User: The target is the DUF4347 domain-containing protein from Enterobacterales: MILIVCTDDPELEHVASASMAQYQSVFKSSYKIFHSELRLLEQNENLFIISHGAFQGDNDRPVIGDKAQAFYVNGDTLYLNVKSIFPPGYTGNVYIDACESADSTEVLLSFAQTFYLELHADSPASKVFGLTGVSSGLIPLPDNTAWVNVSLENQ

The starting nanobody, numbered sequentially, is: QVQLQESGGGLVQPGGSLRLSCAASGRTFSDYFMSWFRQAPGKEREFVATAGKSGTNTFYADSVQGRFTVSRDNAKNTVYLQMNSLKPEDTAVYYCAIGKSGGSTSSADYWGQGTQVTVSS

In silico complex, binder last:
């Protein structure tokens, strides 16, 4: 499942449609968080969150959301808002394709880390991946080495 | 003609609760998002919460998650905001908005006139 976490963004809608067109075996459905009723994930289905990100975009808190800053959300609040789409015993992985979604410091967790901590309490077998620095182009495939596994300290 | 009427605002102490209502008239909005926004003095209008068409697809801003609950009654064409554990920073004019999408002021087709919420000791 691709989930677009923005109010309105033609660029991200194009990224979603282009990724689905090029890799139909990986990207099977696309939803916009404010335009669609979300379906339940299948137990082993991967979730691809696409958005615009900033590591310190809200008073030194990492956020994703709109490019024009009309809407932003942090990682734990995003999980709490969408957790009903995760089935009991969920084992899929979450890939957060947003700029700086895996960026962190010694004192500040990344966006992806804050999402992971909430998800892990409900779905301990699932992993969360983010990107360091700039994100651009199509959604990276799960085997792309640009994905940082925030479920592990050394990924 | 479409009209949105907010009610339930007022003065409350910190830690208190209020329930806002917004009744829509002039047409049905079962295919729309019903949302709450707020504007504090000297600030831009900000997103608070939205309820999707079924009322089960809800989304809350960071500042209200876990304290506020949005719900809707499509038979009454009405959206509600239950506000618990109120803080002084929740002081604002609260606006009801209806649109084909939630989350942004630019996506709202209809606005209420607002209801004042004041949280002070």
């Amino acid at each position: 499942m691709i989930l677009i976490v923005c109010t309105d963004d033609p660029e991200l809608e194009h990224v979603a449609s282009a990724s689905m067109a090029q890799y139909q075996s990986v990207f099977k459905s696309s939803y916009k968080i404010f335009h669609s009723e979300l379906r339940l994930l299948e137990q082993n289905e991967n979730l691809f969150i696409i958005s615009h990100g900033a590591f310190q975009g809200d008073n030194d808190r990492p956020v994703i959301g709109d490019k024009a800053q009309a809407f932003y959300v942090n990682g734990d609040t995003l999980y709490l808002n969408v957790k009903s789409i995760f089935p009991p015993g969920y084992t899929g992985n979450v890939y957060i394709d947003a700029c700086e979604s895996a960026d962190s410091t010694e004192v500040l967790l990344s966006f992806a880390q804050t999402f992971y901590l909430e998800l892990h309490a409900d779905s301990p077998a699932s992993k969360v991946f983010g990107l360091t620095g700039v994100s651009s182009g199509l959604i990276p495939l799960p085997d792309n080495t640009a994905w940082v596994n925030v479920s592990l300290e050394n990924q | 003609q479409v009209q949105l009427q907010e009610s339930g605002g007022g003065l409350v102490q910190p830690g208190g609760s209020l329930r806002l209502s917004c009744a829509a008239s002039g047409r049905t909005f079962s295919d729309y998002f019903m949302s709450w926004f707020r504007q504090a003095p000297g600030k831009e209008r900000e997103f608070v919460a939205t309820a999707g068409k079924s009322g089960t697809n809800t989304f809350y801003a960071d500042s209200v998650q876990g304290r506020f609950t949005v719900s809707r009654d499509n038979a009454k064409n009405t959206v509600y905001l239950q506000m618990n554990s109120l803080k002084p920073e929740d002081t604002a004019v609260y606006y009801c908005a209806i649109g084909k999408s939630g989350g942004s002021t630019s996506s709202a087709d209809y606005w209420g006139q607002g209801t004042q919420v004041t949280v002070s000791s």

Advisor: Every structure and binding outcome here is predicted rather than measured.

User: What verdict would you give serine in place of the nanobody's Thr58, methionine in place of Ser101 and glycine in place of Ser104?

Advisor: Unfavourable; predicted binding goes down. In CDR3, Ser101 originally rests against target His35 and Ser104 against target Thr7, while Thr58 in CDR2 only grazes the target. The variant has no reliable pose, so the cause is unclear.

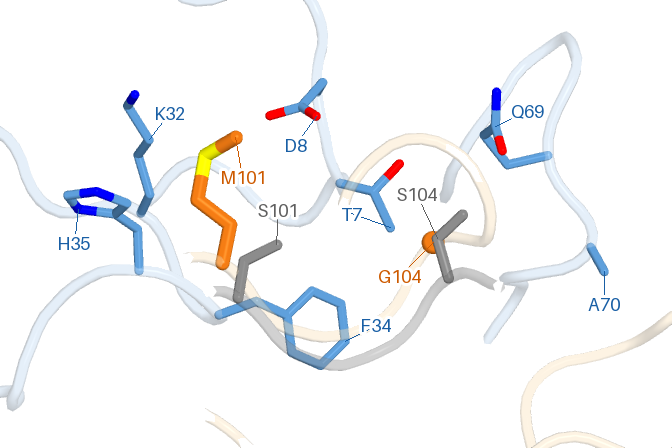
Methionine at 101 and glycine at 104 near target His35 and Thr7, with old side chains gray, new ones orange and target residues blue. The close-ups each come from a single predicted structure, whose polar contacts are dashed; a bond that most other predictions lack is treated as absent in the text.

User: So if I introduce isoleucine in place of Thr50, leucine in place of Phe59 and glutamate in place of Gly102, does binding go down?

Advisor: Yes, it drops sharply in the prediction. All three original residues meet target Phe34: Thr50 packs against it, Phe59 covers it and nearby hydrophobic residues, and Gly102 hydrogen-bonds to it backbone to backbone. No dependable pose remains, and the edits' effects can't be separated.

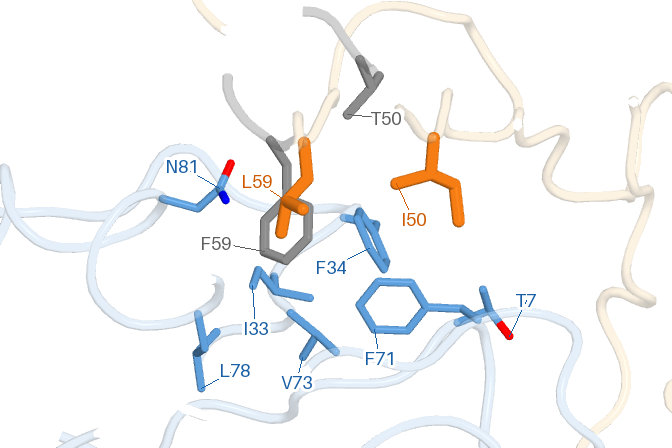
Leucine at 59 and isoleucine at 50, with target Ile33, Phe34 and Phe71.

User: Does binding get worse or better with tryptophan in place of Gly103?

Advisor: Much worse, most likely. This CDR3 glycine lightly touches target Thr7, Phe34, Ala70 and Phe71. The variant can't be placed confidently; perhaps the loop needs glycine's small size or flexibility.

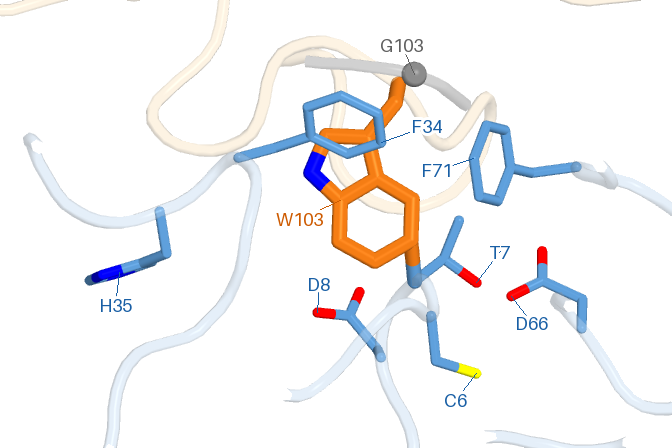
Tryptophan at 103, with target Thr7, Phe34 and Phe71.

User: What is your verdict on phenylalanine in place of Thr58?

Advisor: Unfavourable; modelled binding falls. Either residue just brushes target Asn81, so the ring adds nothing, but the contacts don't explain the loss.

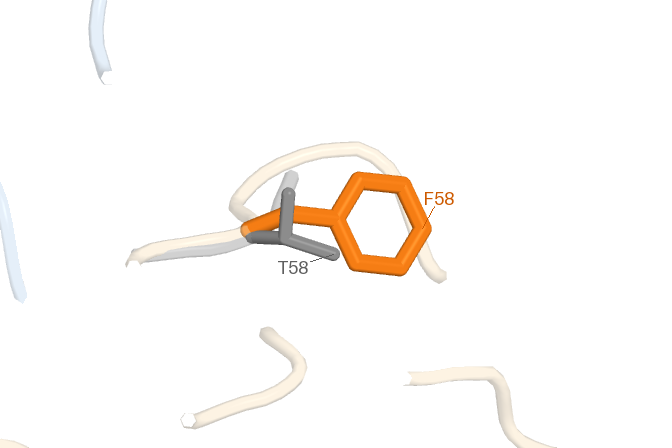
Phenylalanine at 58, with no target residue close enough to draw.

User: With asparagine in place of Ser101, tryptophan in place of Gly102 and tyrosine in place of Ser104, does binding go down?

Advisor: Yes, it is predicted to fall steeply. The small originals fit against target His35, Phe34 and Thr7, respectively. No convincing pose emerges, possibly because the added bulk crowds CDR3.

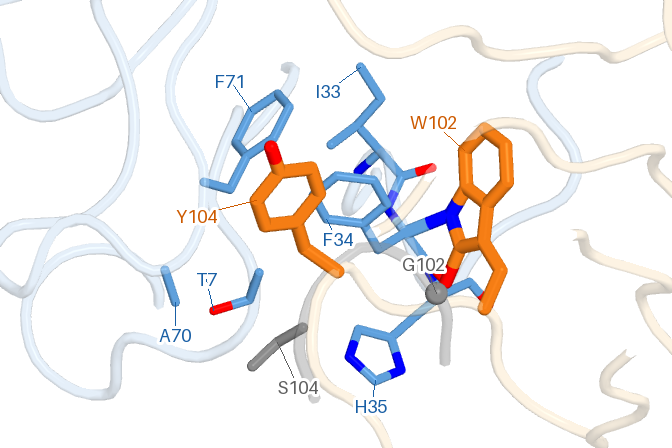
Tyrosine at 104 and tryptophan at 102, with target Thr7, Phe34 and His35.

User: Is binding worse or better with proline in place of Phe33?

Advisor: Far worse, the prediction says. This CDR1 ring lies against target Phe34 and His35. Proline removes that aromatic surface and constrains the backbone, either of which could explain the lack of a settled pose.

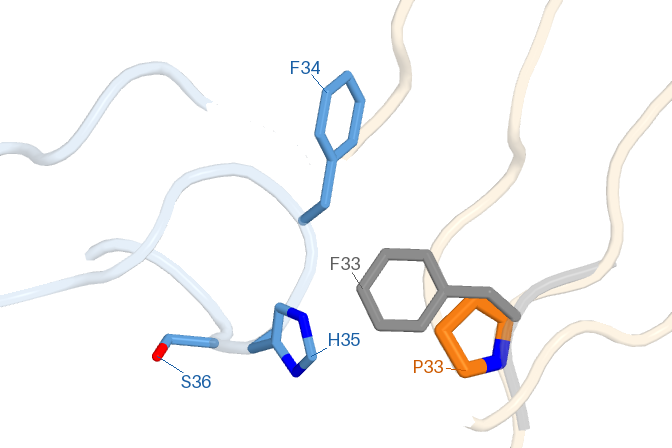
Proline at 33, laid onto the earlier pose, with target Phe34, His35 and Ser36.

User: How would you judge threonine in place of Phe33 with asparagine in place of Gly103?

Advisor: Very unfavourable; computed binding plunges, leaving no trustworthy pose. The design gives up both the ring against target Phe34 and His35 and the glycine near target Thr7, and either loss could matter.

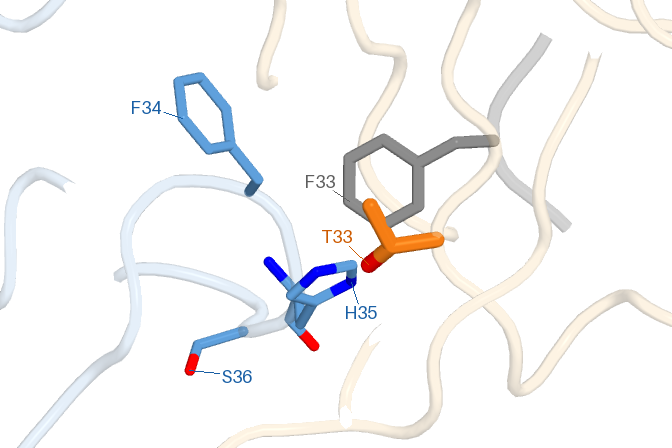
Threonine at 33, with target Phe34, His35 and Ser36.

User: If I put serine in place of Gly52, does binding go down?

Advisor: No, predicted binding goes up, and this design becomes the incumbent. The CDR2 glycine has no consistent contact, whereas serine hydrogen-bonds to target Glu37. A small hydroxyl donor plausibly suits that carboxylate. The nanobody's Asn57 also moves its hydrogen bond from the backbone of target Ser36 to that of Leu38, which it now packs against.

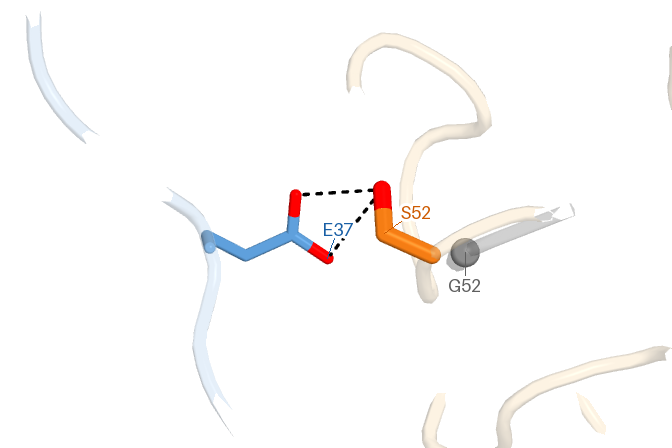
Serine at 52, with target Glu37.

User: Worse or better with arginine in place of Ser52 and phenylalanine in place of Ser104?

Advisor: Much worse than the incumbent, most likely. The serines engage target Glu37 and Thr7, and without them the pose is uncertain. Arginine complements glutamate's charge, but either replacement may be too large.

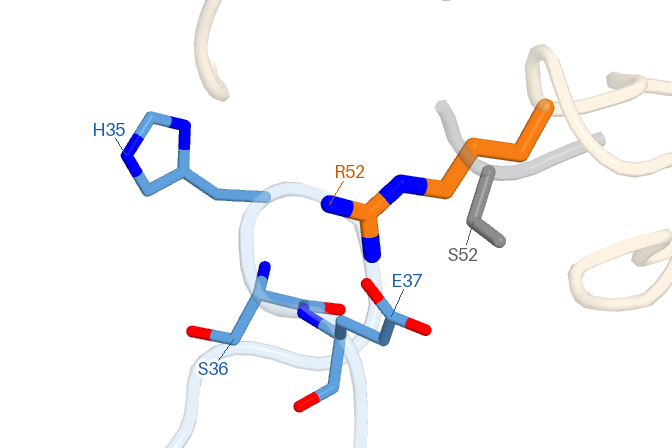
Arginine at 52, with target His35, Ser36 and Glu37.

User: What verdict would you give tyrosine in place of Phe33 with glycine in place of Ser104?

Advisor: Unfavourable; expected binding declines. Tyrosine keeps the packing against target Phe34 and His35 and adds a hydrogen bond to the backbone of target Ser36. Glycine, however, nearly loses touch with target Thr7, which may outweigh that gain.

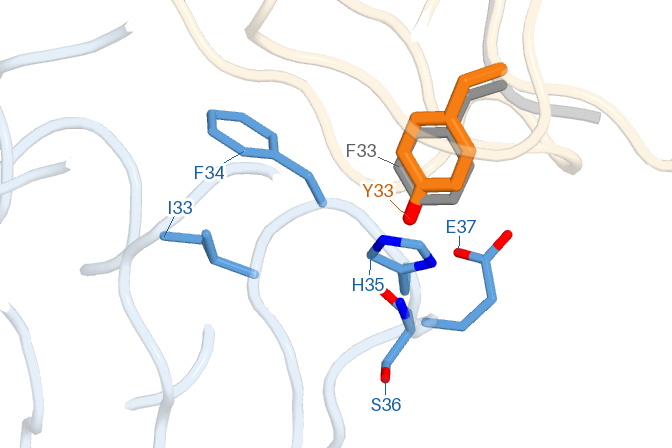
Tyrosine at 33, with target Phe34, His35 and Ser36.

User: So with leucine in place of Phe33 and threonine in place of Ser54, does binding go down?

Advisor: Yes, it drops heavily in the model. Leucine reaches target Phe34 but no longer His35, and threonine loses serine's hydrogen bonds to target Glu37. The bonds from the nanobody's Asn57 to target Leu38 and its Gly102 to target Phe34 also disappear, suggesting a widely loosened interface.

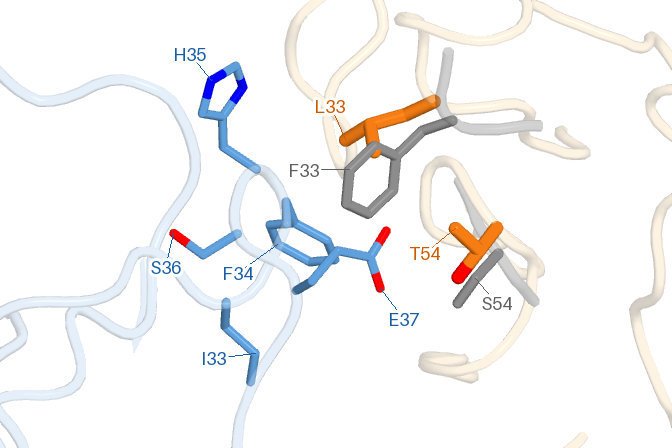
Leucine at 33 and threonine at 54, with target Phe34, His35 and Glu37.

User: Does binding get worse or better with tryptophan in place of both Phe33 and Lys53, plus glutamine in place of Asn57?

Advisor: Better, most likely, making this the incumbent. Trp33 extends the packing to target Ser36 and hydrogen-bonds to the backbone of target Phe34. Trp53 keeps lysine's contact with target Glu37, now hydrogen-bonding through its side chain, and also covers Ser36. Gln57 retains the bond to target Leu38 and adds packing against Glu37.

The nanobody's Phe47 gains contact with target Phe71, while its Phe59 loses target Phe71, Val73 and Leu78. Broader coverage around target Glu37 probably compensates, though no single edit can take the credit.

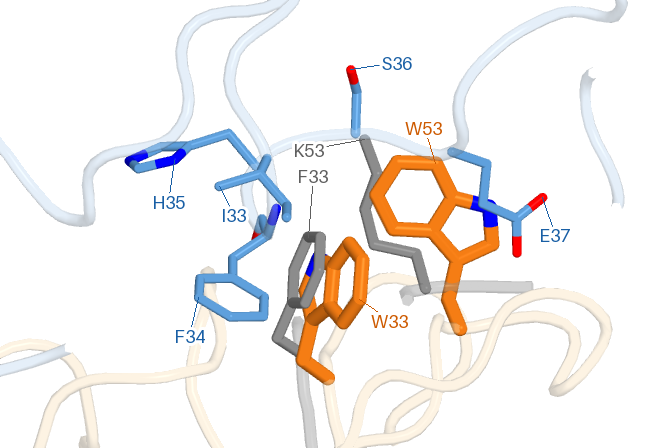
Tryptophans at 33 and 53, with target Phe34, His35, Ser36 and Glu37.

User: What is your verdict on valine in place of Thr58 with glutamate in place of Gly102?

Advisor: Strongly unfavourable; predicted binding falls a long way. Valine skims target Asn81 as threonine does. Glutamate loses the backbone bond to target Phe34 and hardly reaches target Lys32, while the nanobody's Ser104 leaves target Thr7. Disruption of CDR3 seems the likelier cause.

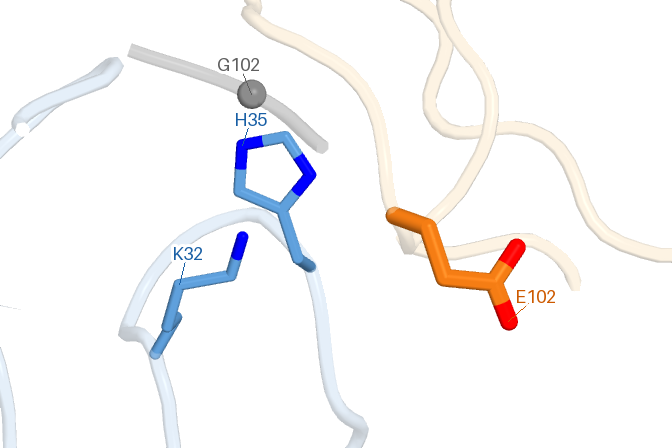
Glutamate at 102, with the old binder laid onto the new pose, near target Lys32 and His35.

User: If I introduce asparagine in place of Asp31, does binding go down?

Advisor: No, it holds about steady in the prediction, and the incumbent stays. Neither residue at this CDR1 position makes lasting target contact, so the charge seems unimportant.

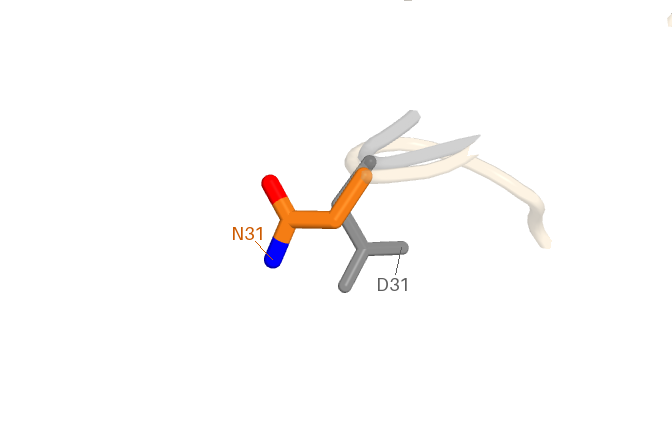
Asparagine at 31, with no target residue close enough to draw.

User: Worse or better with asparagine in place of Gln57 and isoleucine in place of Gly103?

Advisor: Far worse, by the prediction. Asparagine keeps the bond to target Leu38 but stops packing against it. Isoleucine presses on target Thr7, Phe34 and Phe71, while the nanobody's framework Phe47 loses both of those rings. Despite new contacts elsewhere, bulk at 103 may displace more useful packing.

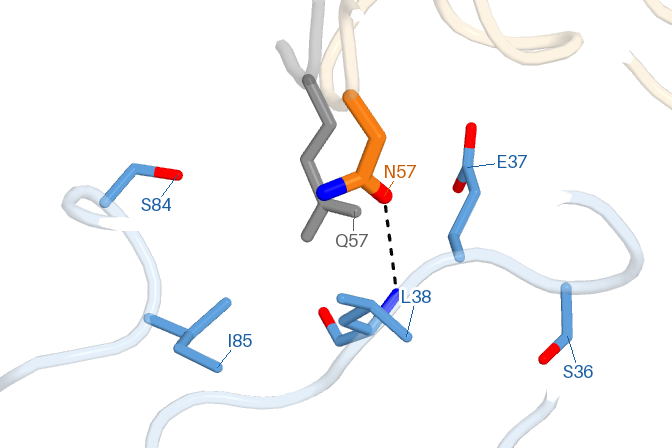
Asparagine at 57, with target Glu37 and Leu38.

User: How would you judge aspartate in place of Thr28 with leucine in place of Phe59?

Advisor: Favourable; modelled binding rises, giving a new incumbent. Position 28 in CDR1 has no steady target contact either way. Leucine keeps phenylalanine's packing against target Ile33, Phe34 and Asn81, so a ring appears unnecessary here. The nanobody's Trp33 loses its hydrogen bond to target Phe34, and the contacts don't explain the gain.

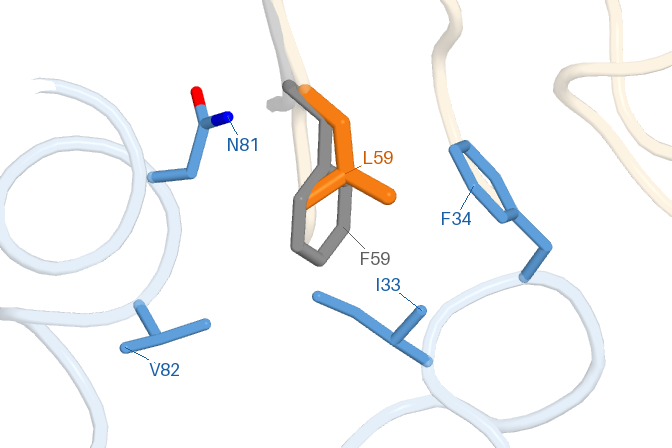
Leucine at 59, with target Ile33, Phe34 and Asn81.

User: With alanine in place of Leu59 and glutamine in place of Gly102, does binding go down?

Advisor: Yes, computed binding drops sharply. Alanine no longer reaches target Ile33, though glutamine preserves the backbone bond to target Phe34. The pose shifts, pulling the nanobody's Trp33 off target His35 and its Phe47 off target Phe34. Either edit could be responsible.

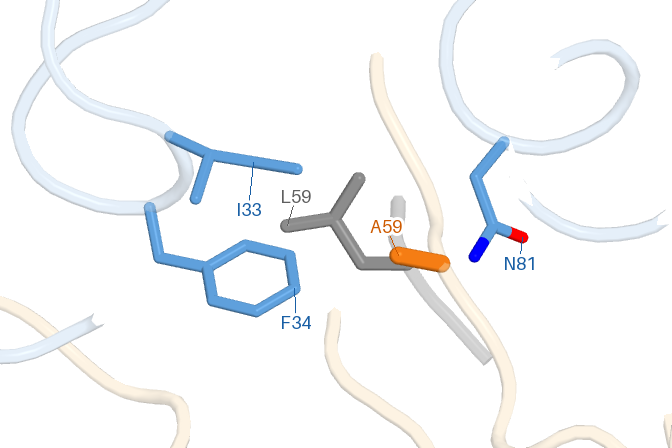
Alanine at 59, with target Ile33, Phe34 and Asn81.

User: Which design is best overall?

Advisor: The one carrying Asp28, Trp33, Ser52, Trp53, Gln57 and Leu59. It has a confident modelled interface and is predicted to bind far better than the start: QVQLQESGGGLVQPGGSLRLSCAASGRDFSDYWMSWFRQAPGKEREFVATASWSGTQTLYADSVQGRFTVSRDNAKNTVYLQMNSLKPEDTAVYYCAIGKSGGSTSSADYWGQGTQVTVSS

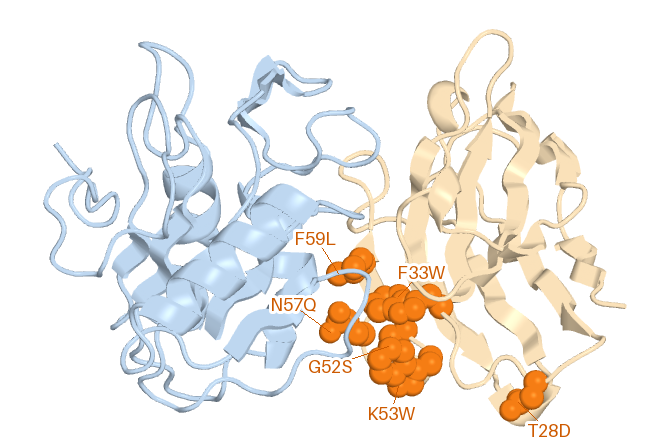
The final complex, with the target pale blue, the nanobody pale orange and side chains differing from the start as orange spheres.

User: What does this target want from a binder?

Advisor: The predictions favour close coverage of its loop from Ile33 to Leu38. Around target Phe34 and His35, that means a large aromatic at nanobody position 33, a sizeable hydrophobic residue at 59, and support from Phe47 and Thr50. Around target Glu37, it means hydrogen-bond donors: small serines at 52 and 54, with Trp53 and Gln57 adding packing. Only Ser52's benefit is isolated.

The nanobody's framework Tyr60, Asp62 and Gln65 contact target Val73, Asn74 and the helix bearing Thr77, Leu80 and Asn81, though no edit tests them.

The predictions also favour keeping CDR3 small, with Ser101, Gly102, Gly103 and Ser104. Avoid bulk there, non-aromatic residues at 33 and phenylalanine at 58, bearing in mind that much of this evidence comes from combined edits.